# Side-chain swaps in a minibinder for ribosomal RNA small subunit methyltransferase E

The target is ribosomal RNA small subunit methyltransferase E from Actinomycetes, possibly just one domain of it.

Target sequence: MGRGSVDVNVLSVGEEPAADPRLVVVQGIAKGDRGELAVQAMTEVGVDEILPWAASRSVTQWRGDRGFKARDKWAATAREAAKQARRPWLPVVGGEPDCSTKQVAARLGTAAAGFVLHEEATERLTTAELPESGDVVLVVGPEGGISDAELDAFREGGAVPVRLGHAVLRTSTAGVAALSVLSARLNRW

Starting binder sequence: MKVKEIVKFGGYYYIELELDSPEEKEEAREVALKIGVKLSNNKGAVIIASKQLSPKIIGFRVLLFQ

Co-folded model of the target and the binder:
């Protein structure tokens, strides 16, 4: 006999619902402590995941054990920022120790929406189409920018190049600014 | 399954586990509890909250008994 259909998401005791949409930022590895500044700011505004990206134009390259130490420093920065911001859950910091351009392109292909911040883009992040559910993945380049080959790879992965305002934003501030726009548009704020 | 983070966080421990597949979710809970018991020097622990943080990462807040 037919029963009324009720879709119930069964959570274990104490399990909180997953964030949806999730905000994922692919952060080009920056010079000095600028990557840590980006991580700190993005954590404060509620980013869900940060992926360090080994961009071709990054001056700093994460190699060997030193690379894992650098990634661990980003994770530690996120932990401290989350504690200070009173976040109930830490953002995920990915990378082993980082992500290649190929891995970023593949990640964009699994996103519900992918974006690349690019000052020459014609589409605006403020009006770009956003999904009702699934991950929103945003790529932020290092100080040296994103190469044409990298941009092509990200477009092939499904990303839309977008701009944010008219001023040039530093790599340490671009992510937090974009996250603020996205958070407002997705009613997370 | 891989332990991504173990962090003392206020009055509890925060533990992140990376799953190789969705089927490991139940096992991840047991692993987080075992980590908590070990951190407590076998005095005991309880999971007070959990959340799927990404498709492969699950987080746990674990309170240690004294």
């Amino acid at each position: 006999m037919g029963r009324g259909s009720v879709d119930v998401n069964v959570l274990s005791v104490g399990e909180e619902p997953a964030a949806d949409p999730r905000l994922v930022v692919v952060q080009g590895i920056a010079k000095g402590d600028r990557g840590e500044l980006a991580v700190q700011a993005m954590t404060e505004v509620g980013v869900d995941e940060i992926l360090p990206w080994a961009a071709s134009r990054s001056v700093t390259q994460w190699r060997g054990d030193r690379g894992f130490k650098a990634r661990d420093k980003w994770a530690a920065t996120a932990r401290e920022a989350a504690k200070q911001a009173r976040r109930p859950w830490l953002p995920v910091v990915g990378g082993e120790p980082d992500c290649s351009t190929k891995q970023v392109a593949a990640r964009l292909g699994t996103a519900a929406a992918g974006f690349v911040l690019h000052e020459e883009a014609t589409e605006r992040l403020t009006t770009a189409e956003l999904p009702e559910s699934g991950d929103v993945v945003l790529v932020v380049g290092p100080e040296g920018g994103i190469s044409d080959a990298e941009l092509d790879a990200f477009r092939e992965g499904g990303a839309v190049p977008v701009r944010l305002g008219h001023a040039v934003l530093r790599t340490s501030t671009a992510g937090v600014a974009a996250l603020s726009v996205l958070s407002a548009r997705l009613n997370r704020w | 399954m891989k332990v991504k983070e173990i962090v003392k966080f206020g009055g509890y421990y925060y533990i992140e586990l990376e799953l190789d597949s969705p089927e490991e979710k139940e096992e991840a809970r047991e692993v987080a509890l075992k980590i908590g018991v070990k951190l407590s020097n076998n005095k005991g622990a309880v999971i007070i909250a959990s959340k799927q943080l990404s498709p492969k990462i699950i987080g746990f807040r674990v309170l240690l008994f004294q």

Nothing here was measured in an experiment; all structures and binding effects are computational predictions.

## The binder's first and fourth strands

The starting design is the first reference, the best design so far, on which each variant is built. A variant changes binder lysine 4 to glutamate, proline 55 to glutamate and arginine 61 to glutamine. Is it true that the two are predicted to bind about equally? No; the variant is predicted to bind far worse, with no reliable placement on the target. In the reference, Lys4 sits near the target's like-charged Arg71, Pro55 grazes its Arg22, and Arg61 rests on its Trp89. Both glutamates look electrostatically sensible, so losing arginine's long, flat contact with the tryptophan is one suspect. The reference stands.

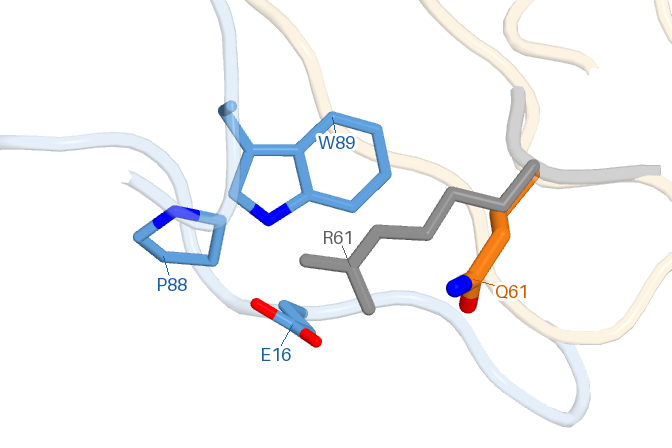
Binder arginine 61 to glutamine, overlaid on the earlier pose near target Glu16, Pro88 and Trp89, with the old side chain gray, the new one orange and target residues blue. Dashes in these pictures mark polar contacts in a single prediction; the text counts only contacts that most of the models share.

Is swapping binder phenylalanine 9 to glutamine, leucine 53 to phenylalanine and arginine 61 to leucine harmful or helpful? Very harmful, by prediction, and no dependable pose emerges. Phe9, on strand 1, lies against the target's Lys83 and Leu90. Leu53, in a loop, touches its Trp89 and Val92. Polar glutamine probably replaces the aromatic ring poorly, though any of the three swaps could be responsible.

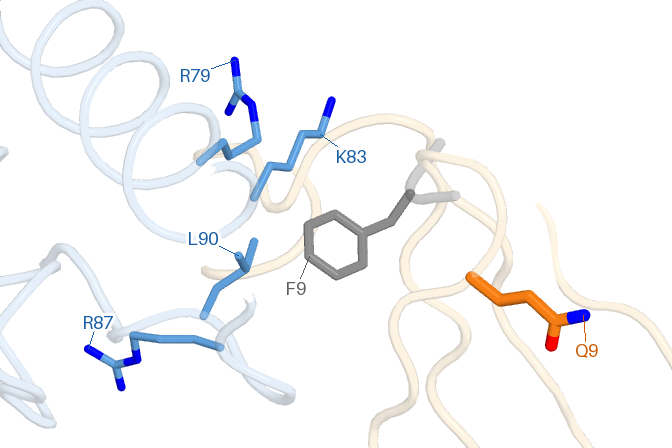
Binder phenylalanine 9 to glutamine, overlaid on the earlier pose near target Arg79, Lys83, Arg87 and Leu90.

Does changing binder alanine 49 to serine, serine 54 to lysine and phenylalanine 60 to tyrosine compromise predicted binding? Yes, severely, leaving the binder's position uncertain. Ala49, on strand 3, sits against the target's Trp89, where a hydroxyl may be unwelcome. Ser54 only brushes the target's Arg22 and Glu49, and Phe60 its Trp89.

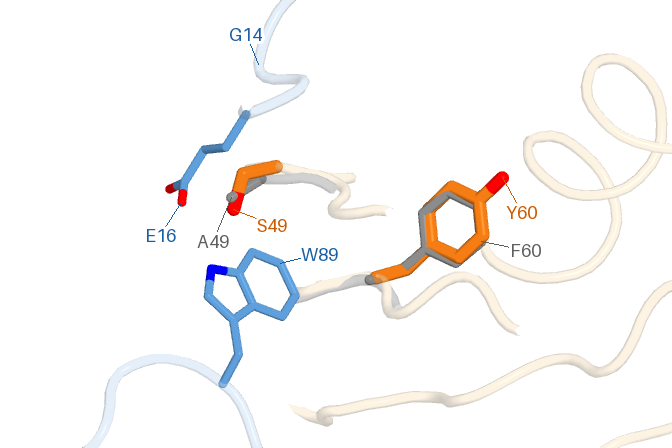
Binder alanine 49 to serine and phenylalanine 60 to tyrosine, overlaid on the earlier pose near target Gly14, Glu16 and Trp89.

Might a variant with binder glutamate 5 to glutamine, isoleucine 48 to arginine and glycine 59 to tyrosine bind more poorly? Yes, much poorer binding is expected, with no trustworthy pose. Neutral glutamine cannot keep Glu5's salt bridge to the target's Arg79. Gly59 lies just beside the target's Trp89, perhaps with no room for a ring, while Ile48 hardly meets its Gly14.

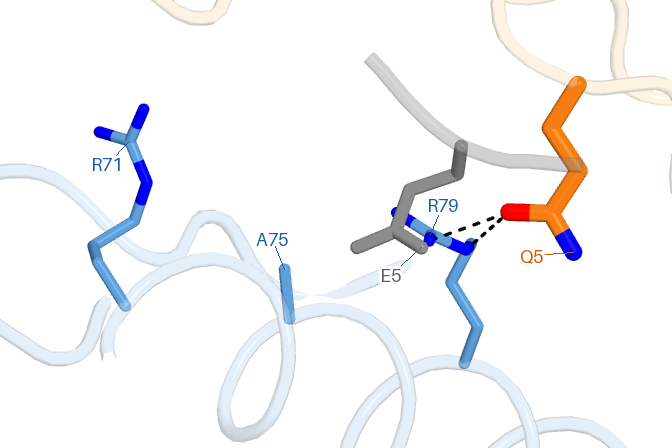
Binder glutamate 5 to glutamine, with target Arg71, Ala75 and Arg79.

Suppose binder phenylalanine 9 goes to tryptophan, arginine 29 to tyrosine and arginine 61 to aspartate. Do variant and reference bind about equally in the model? No; the variant is far worse and cannot be placed with confidence. Arg29, on the binder's helix, hydrogen-bonds to the backbone of target Val13. Tryptophan may crowd Phe9's site, and short aspartate is unlikely to cover the target's Trp89 as Arg61 does.

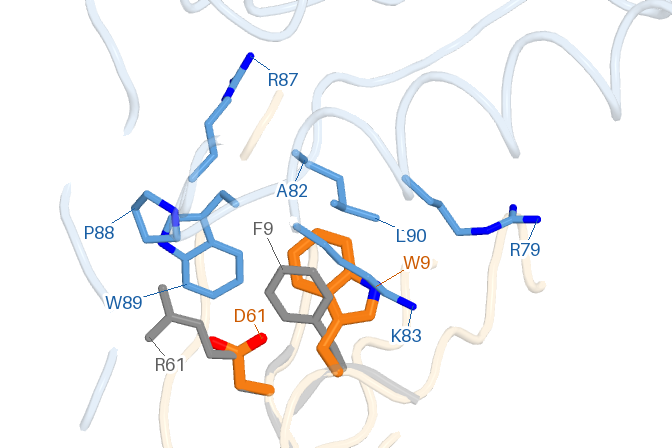
Binder phenylalanine 9 to tryptophan and arginine 61 to aspartate, overlaid on the earlier pose near target Lys83, Trp89 and Leu90.

## The middle strands and their neighbors

Does swapping binder tyrosine 14 to leucine, glutamate 16 to valine and serine 54 to glutamate hurt or help? It hurts badly, the prediction suggests, and yields no credible pose. Tyr14, on strand 2, nestles against the target's Trp89 and Leu90 and hydrogen-bonds to the Leu90 backbone. Leucine offers neither ring nor hydroxyl, a plausible cost, since the other two positions make only glancing contact.

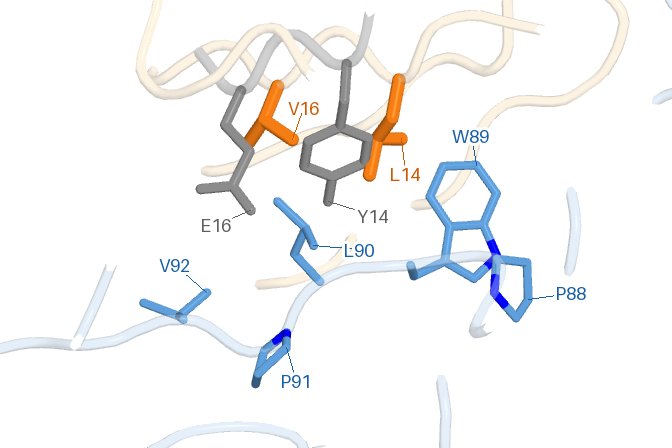
Binder tyrosine 14 to leucine and glutamate 16 to valine, with target Pro88 through Val92.

Is predicted binding compromised by binder valine 7 to glutamine, lysine 8 to glutamate and glycine 59 to isoleucine? Yes, heavily, and the pose is unresolved. Val7 leans on the target's Arg79, and Lys8 skims its Lys83. Valine suits a strand and a small nonpolar contact better than glutamine does, but added bulk at position 59 is again a suspect.

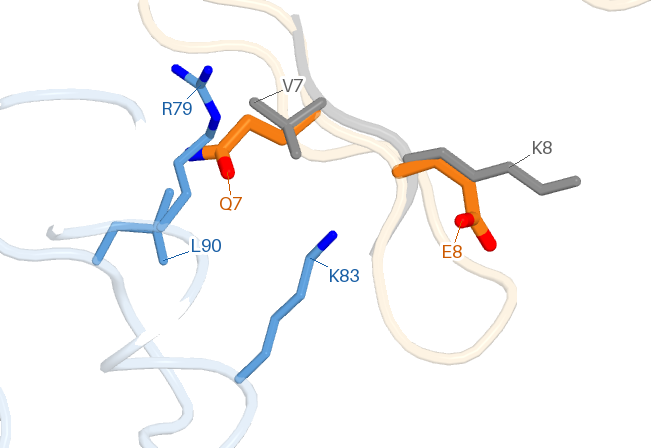
Binder valine 7 to glutamine and lysine 8 to glutamate, overlaid on the earlier pose near target Arg79, Lys83 and Leu90.

Should we expect poorer binding from binder lysine 2 to glutamate, lysine 51 to leucine and isoleucine 57 to methionine? Yes, far poorer, with no convincing placement. Lys2 has no steady partner here, but Lys51 stretches across the target's Glu16, Ala18 and Trp89, and Ile57 meets its Val92. Leucine removes a positive charge beside an acidic loop, which may matter.

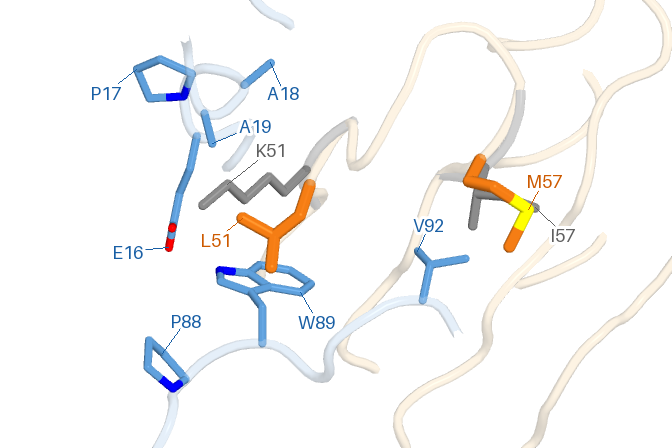
Binder lysine 51 to leucine and isoleucine 57 to methionine, overlaid on the earlier pose near target Glu16, Ala18, Trp89 and Val92.

Now binder valine 7 becomes serine, glutamate 16 becomes arginine and lysine 51 becomes methionine. Is predicted binding about equal to the reference's? No, it is far worse, and the pose is again unreliable. Methionine approximates lysine's length without its charge, serine offers less surface to the target's Arg79, and arginine adds bulk near its Leu90 to Val92. These effects cannot be separated.

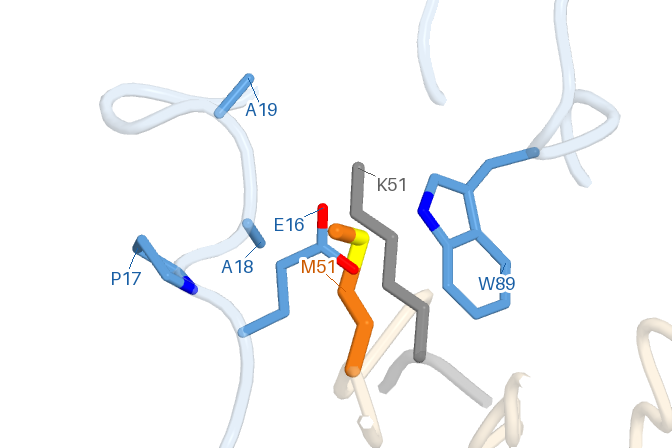
Binder lysine 51 to methionine, with target Glu16 through Ala19 and Trp89.

Are binder isoleucine 6 to methionine, glutamate 16 to glutamine and valine 37 to lysine harmful or helpful together? Helpful, according to the prediction. Positions 6 and 37 have no lasting target contact before or after, and Gln16 still just brushes the target's Leu90, Pro91 and Val92. Binder Glu5 gains contact with target Leu90. A neutral amide may suit this nonpolar stretch better than a charge, but the contacts explain little. This variant becomes the reference.

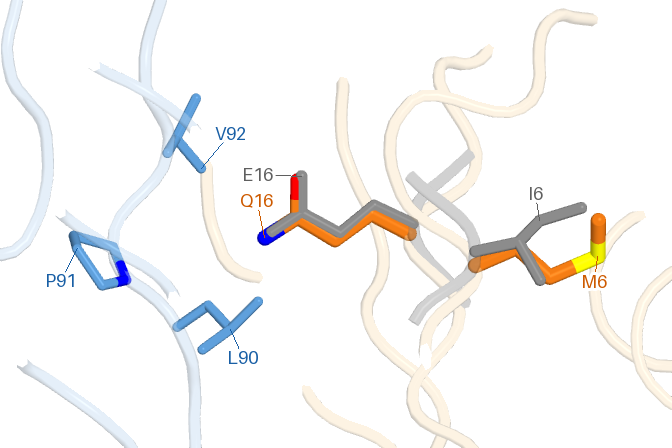
Binder glutamate 16 to glutamine and isoleucine 6 to methionine, with target Leu90, Pro91 and Val92.

## Around the target's Leu90 and Trp89

Does binder valine 7 to tryptophan, alone, compromise binding? Yes, binding is predicted to be worse. Valine rests on the target's Arg79, whereas tryptophan leans on its Leu90. Binder Tyr14 loses its packing against that leucine, and a salt bridge the reference makes from binder Lys2 to target Glu96 disappears. The large ring seems to displace a neighbor's contact, so valine stays.

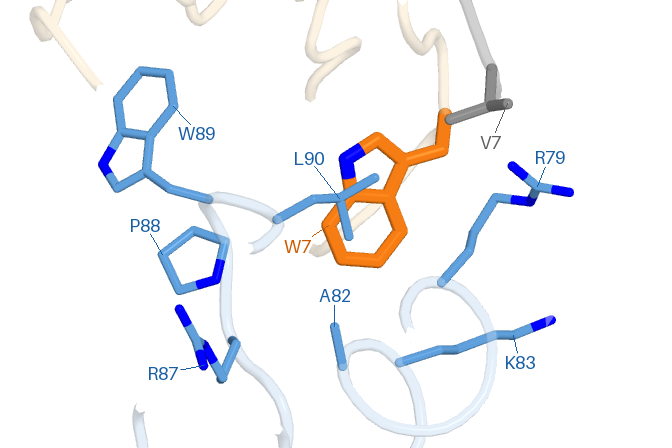
Binder valine 7 to tryptophan, with target Arg79, Lys83, Trp89 and Leu90.

Might binder lysine 4 to tyrosine, lysine 51 to alanine and leucine 53 to glutamine weaken binding? Yes, a large loss is expected. Tyr4 gains hydrogen bonds to the target's Arg71 and Val93 backbone, and Gln53 gains one to its Leu90 backbone. However, Gln53 leaves target Trp89, and Ala51 no longer reaches target Ala18. Salt bridges from binder Lys2 and Lys25 to target Glu96 and Glu15 vanish, as does the backbone bond between binder Ser50 and target Gly14. The new hydrogen bonds apparently cannot repay these losses.

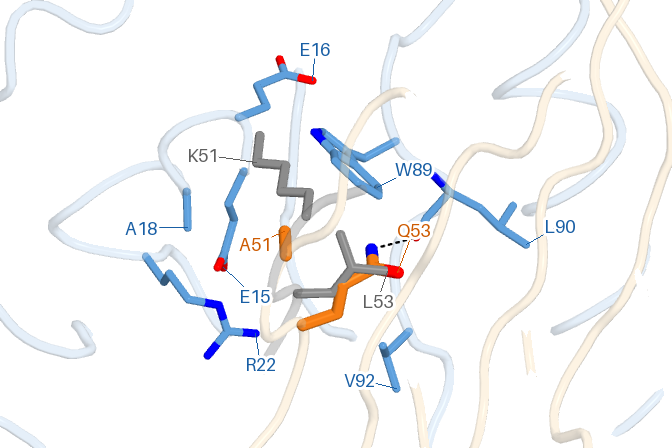
Binder leucine 53 to glutamine and lysine 51 to alanine, with target Glu16, Ala18, Arg22, Trp89, Leu90 and Val92.

Take binder phenylalanine 9 to valine, arginine 29 to glutamate and arginine 61 to methionine. Is it true that modelled binding stays about level? No, it falls sharply, and the binder shifts. Val9 loses phenylalanine's contacts with the target's Ala82, Lys83 and Leu90, and Glu29 loses the bond to its Val13 backbone. Met61 touches target Pro88 and Trp89 but cannot keep the salt bridge that Arg61 makes to target Glu16 in this reference. Binder Glu5 and Lys51 also slip off target Leu90 and Ala18.

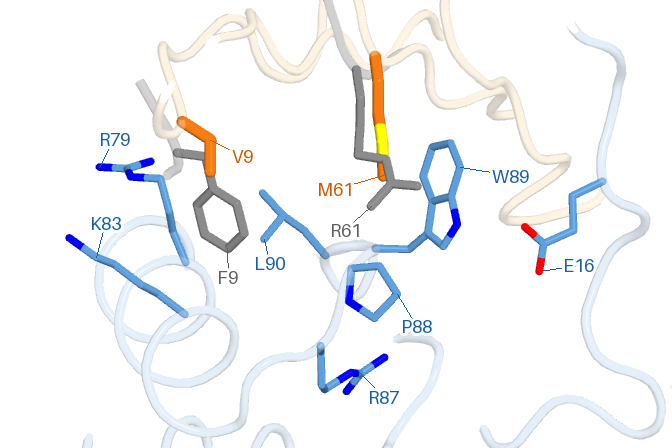
Binder arginine 61 to methionine and phenylalanine 9 to valine, with target Glu16, Lys83, Pro88, Trp89 and Leu90.

## The third strand and the loop after it

Is binder isoleucine 48 to lysine harmful or helpful? Helpful, the model suggests. Either side chain scarcely meets the target's Gly14, so the contacts do not explain the gain. Lys48 is carried into the new reference.

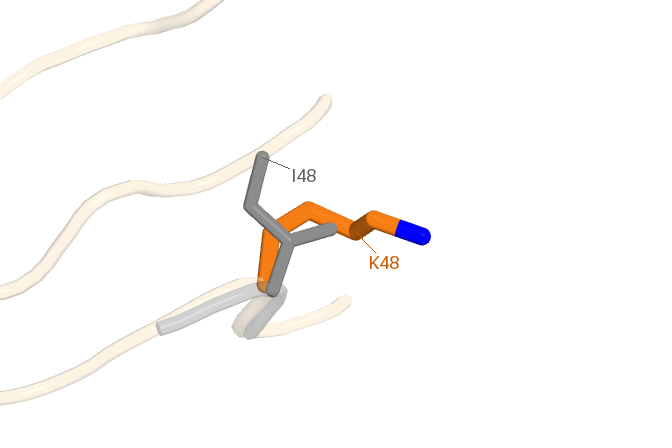
Binder isoleucine 48 to lysine, with no target residue close enough to be drawn.

Do binder lysine 8 to phenylalanine, tyrosine 14 to glutamate and leucine 53 to tyrosine compromise predicted binding? Yes, greatly, and no firm pose is found. Lys8 is peripheral, but Tyr14 and Leu53 both press on the target's Trp89. Putting a charge at one and a larger ring at the other probably disturbs that nonpolar fit.

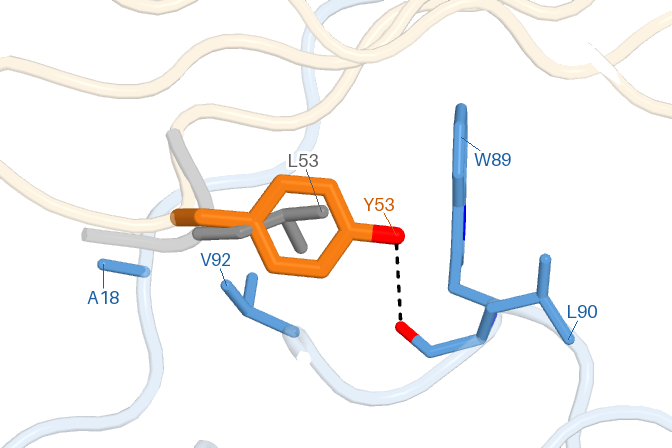
Binder leucine 53 to tyrosine, with target Ala18, Trp89, Leu90 and Val92.

Might binder lysine 8 to tyrosine, lysine 51 to arginine and proline 55 to aspartate make binding poorer? No; the variant is expected to bind better. Arg51 keeps lysine's contacts with the target's Ala18 and Trp89, adding a salt bridge to its Glu16 and a hydrogen bond to its Pro17 backbone. Asp55 forms a salt bridge with target Arg22, despite the like-charged Asp135 nearby, while Tyr8 only grazes target Lys83.

Elsewhere, binder Gln16 bonds to the target's Pro91 backbone and Arg61 pairs with target Glu16. Binder Tyr14 lets go of target Leu90, and Leu53 loses its backbone bond to target Arg22. The added charge pairs may outweigh these losses, though no swap is isolated. All three enter the reference.

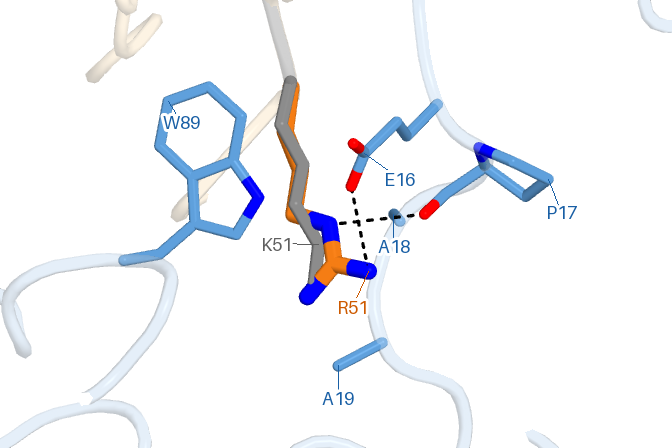
Binder lysine 51 to arginine, with target Glu16 through Ala19 and Trp89.

With binder phenylalanine 9 to lysine, arginine 29 to phenylalanine and arginine 61 to lysine, do variant and reference bind about equally? No; the variant is predicted to be far worse, its placement unsettled. Lys9 would bring like charge toward the target's Lys83, and Phe29 cannot keep arginine's hydrogen bonds to its Ser12 and Val13. Lys61 retains the charge but may not engage target Glu16, Pro88 and Trp89 together as arginine does.

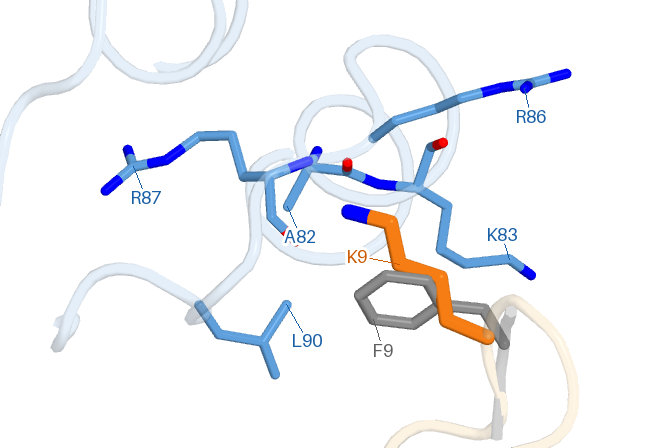
Binder phenylalanine 9 to lysine, overlaid on the earlier pose near target Ala82, Lys83, Arg86, Arg87 and Leu90.

Is swapping binder glutamate 30 to aspartate, lysine 48 to glutamate and arginine 51 to lysine harmful or helpful? Neither, apparently; predicted binding is about the same. Position 30 stays clear of the target, and position 48 remains marginal. Lys51 lacks arginine's salt bridge and hydrogen bond but lies along the target's Glu16, Pro17, Ala18 and Trp89. Unless the swaps offset one another, neither arginine at 51 nor positive charge at 48 is essential. The reference is kept.

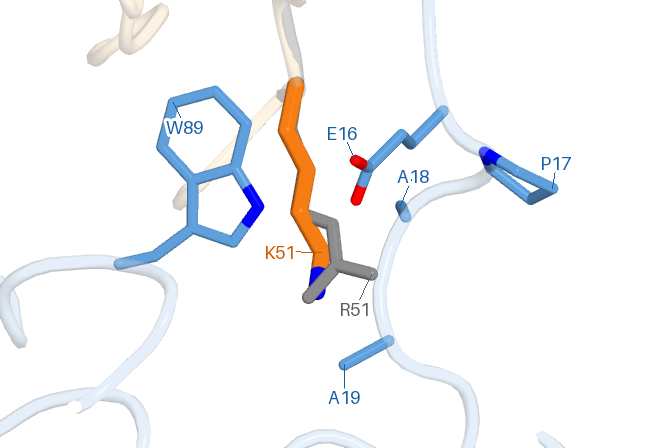
Binder arginine 51 to lysine, with target Glu16 through Ala19 and Trp89.

## What the predictions favor

The best design carries Met6, Tyr8, Gln16, Lys37, Lys48, Arg51 and Asp55. It is predicted to bind far better than the start, with a confidently modelled interface.

Final binder sequence: MKVKEMVYFGGYYYIQLELDSPEEKEEAREVALKIGKKLSNNKGAVIKASRQLSDKIIGFRVLLFQ

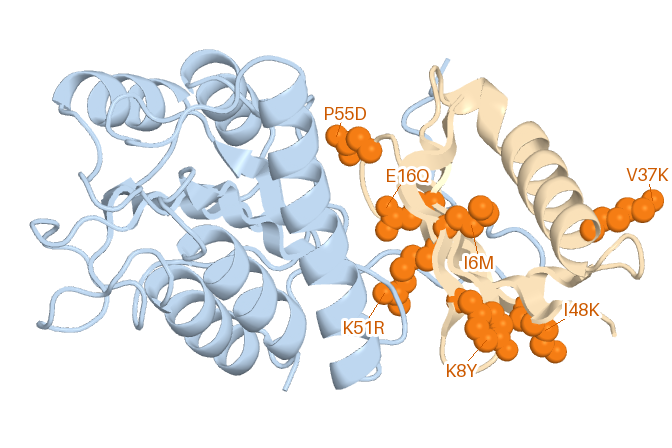
The final complex, with the target pale blue, the binder pale orange and side chains that differ from the start as orange spheres.

The predictions favor a close fit around the target's Trp89, Leu90 and Val92: small Ala49, aliphatic Val7, Leu53 and Ile57, aromatic Phe9, and Arg61 lying against the tryptophan. Binder Gln16 supplies hydrogen bonds to the backbone of this stretch.

Along the target's loop from Ser12 to Ala18, they favor backbone pairing through binder Ser50 and long, positive side chains at 25, 29, 51 and 61, with either lysine or arginine acceptable at 51. Elsewhere, binder Glu5 and Asp55 complement the target's Arg79 and Arg22, and Lys2 pairs with its Glu96.

The clearest thing to avoid is tryptophan at binder position 7. Every variant that replaces Phe9, Tyr14, Arg29, Leu53, Gly59 or Arg61, or removes the charge at 51, is also predicted to bind far worse. Those swaps always come in groups, so individual blame is uncertain, but the predictions favor keeping these residues and making changes at the rim.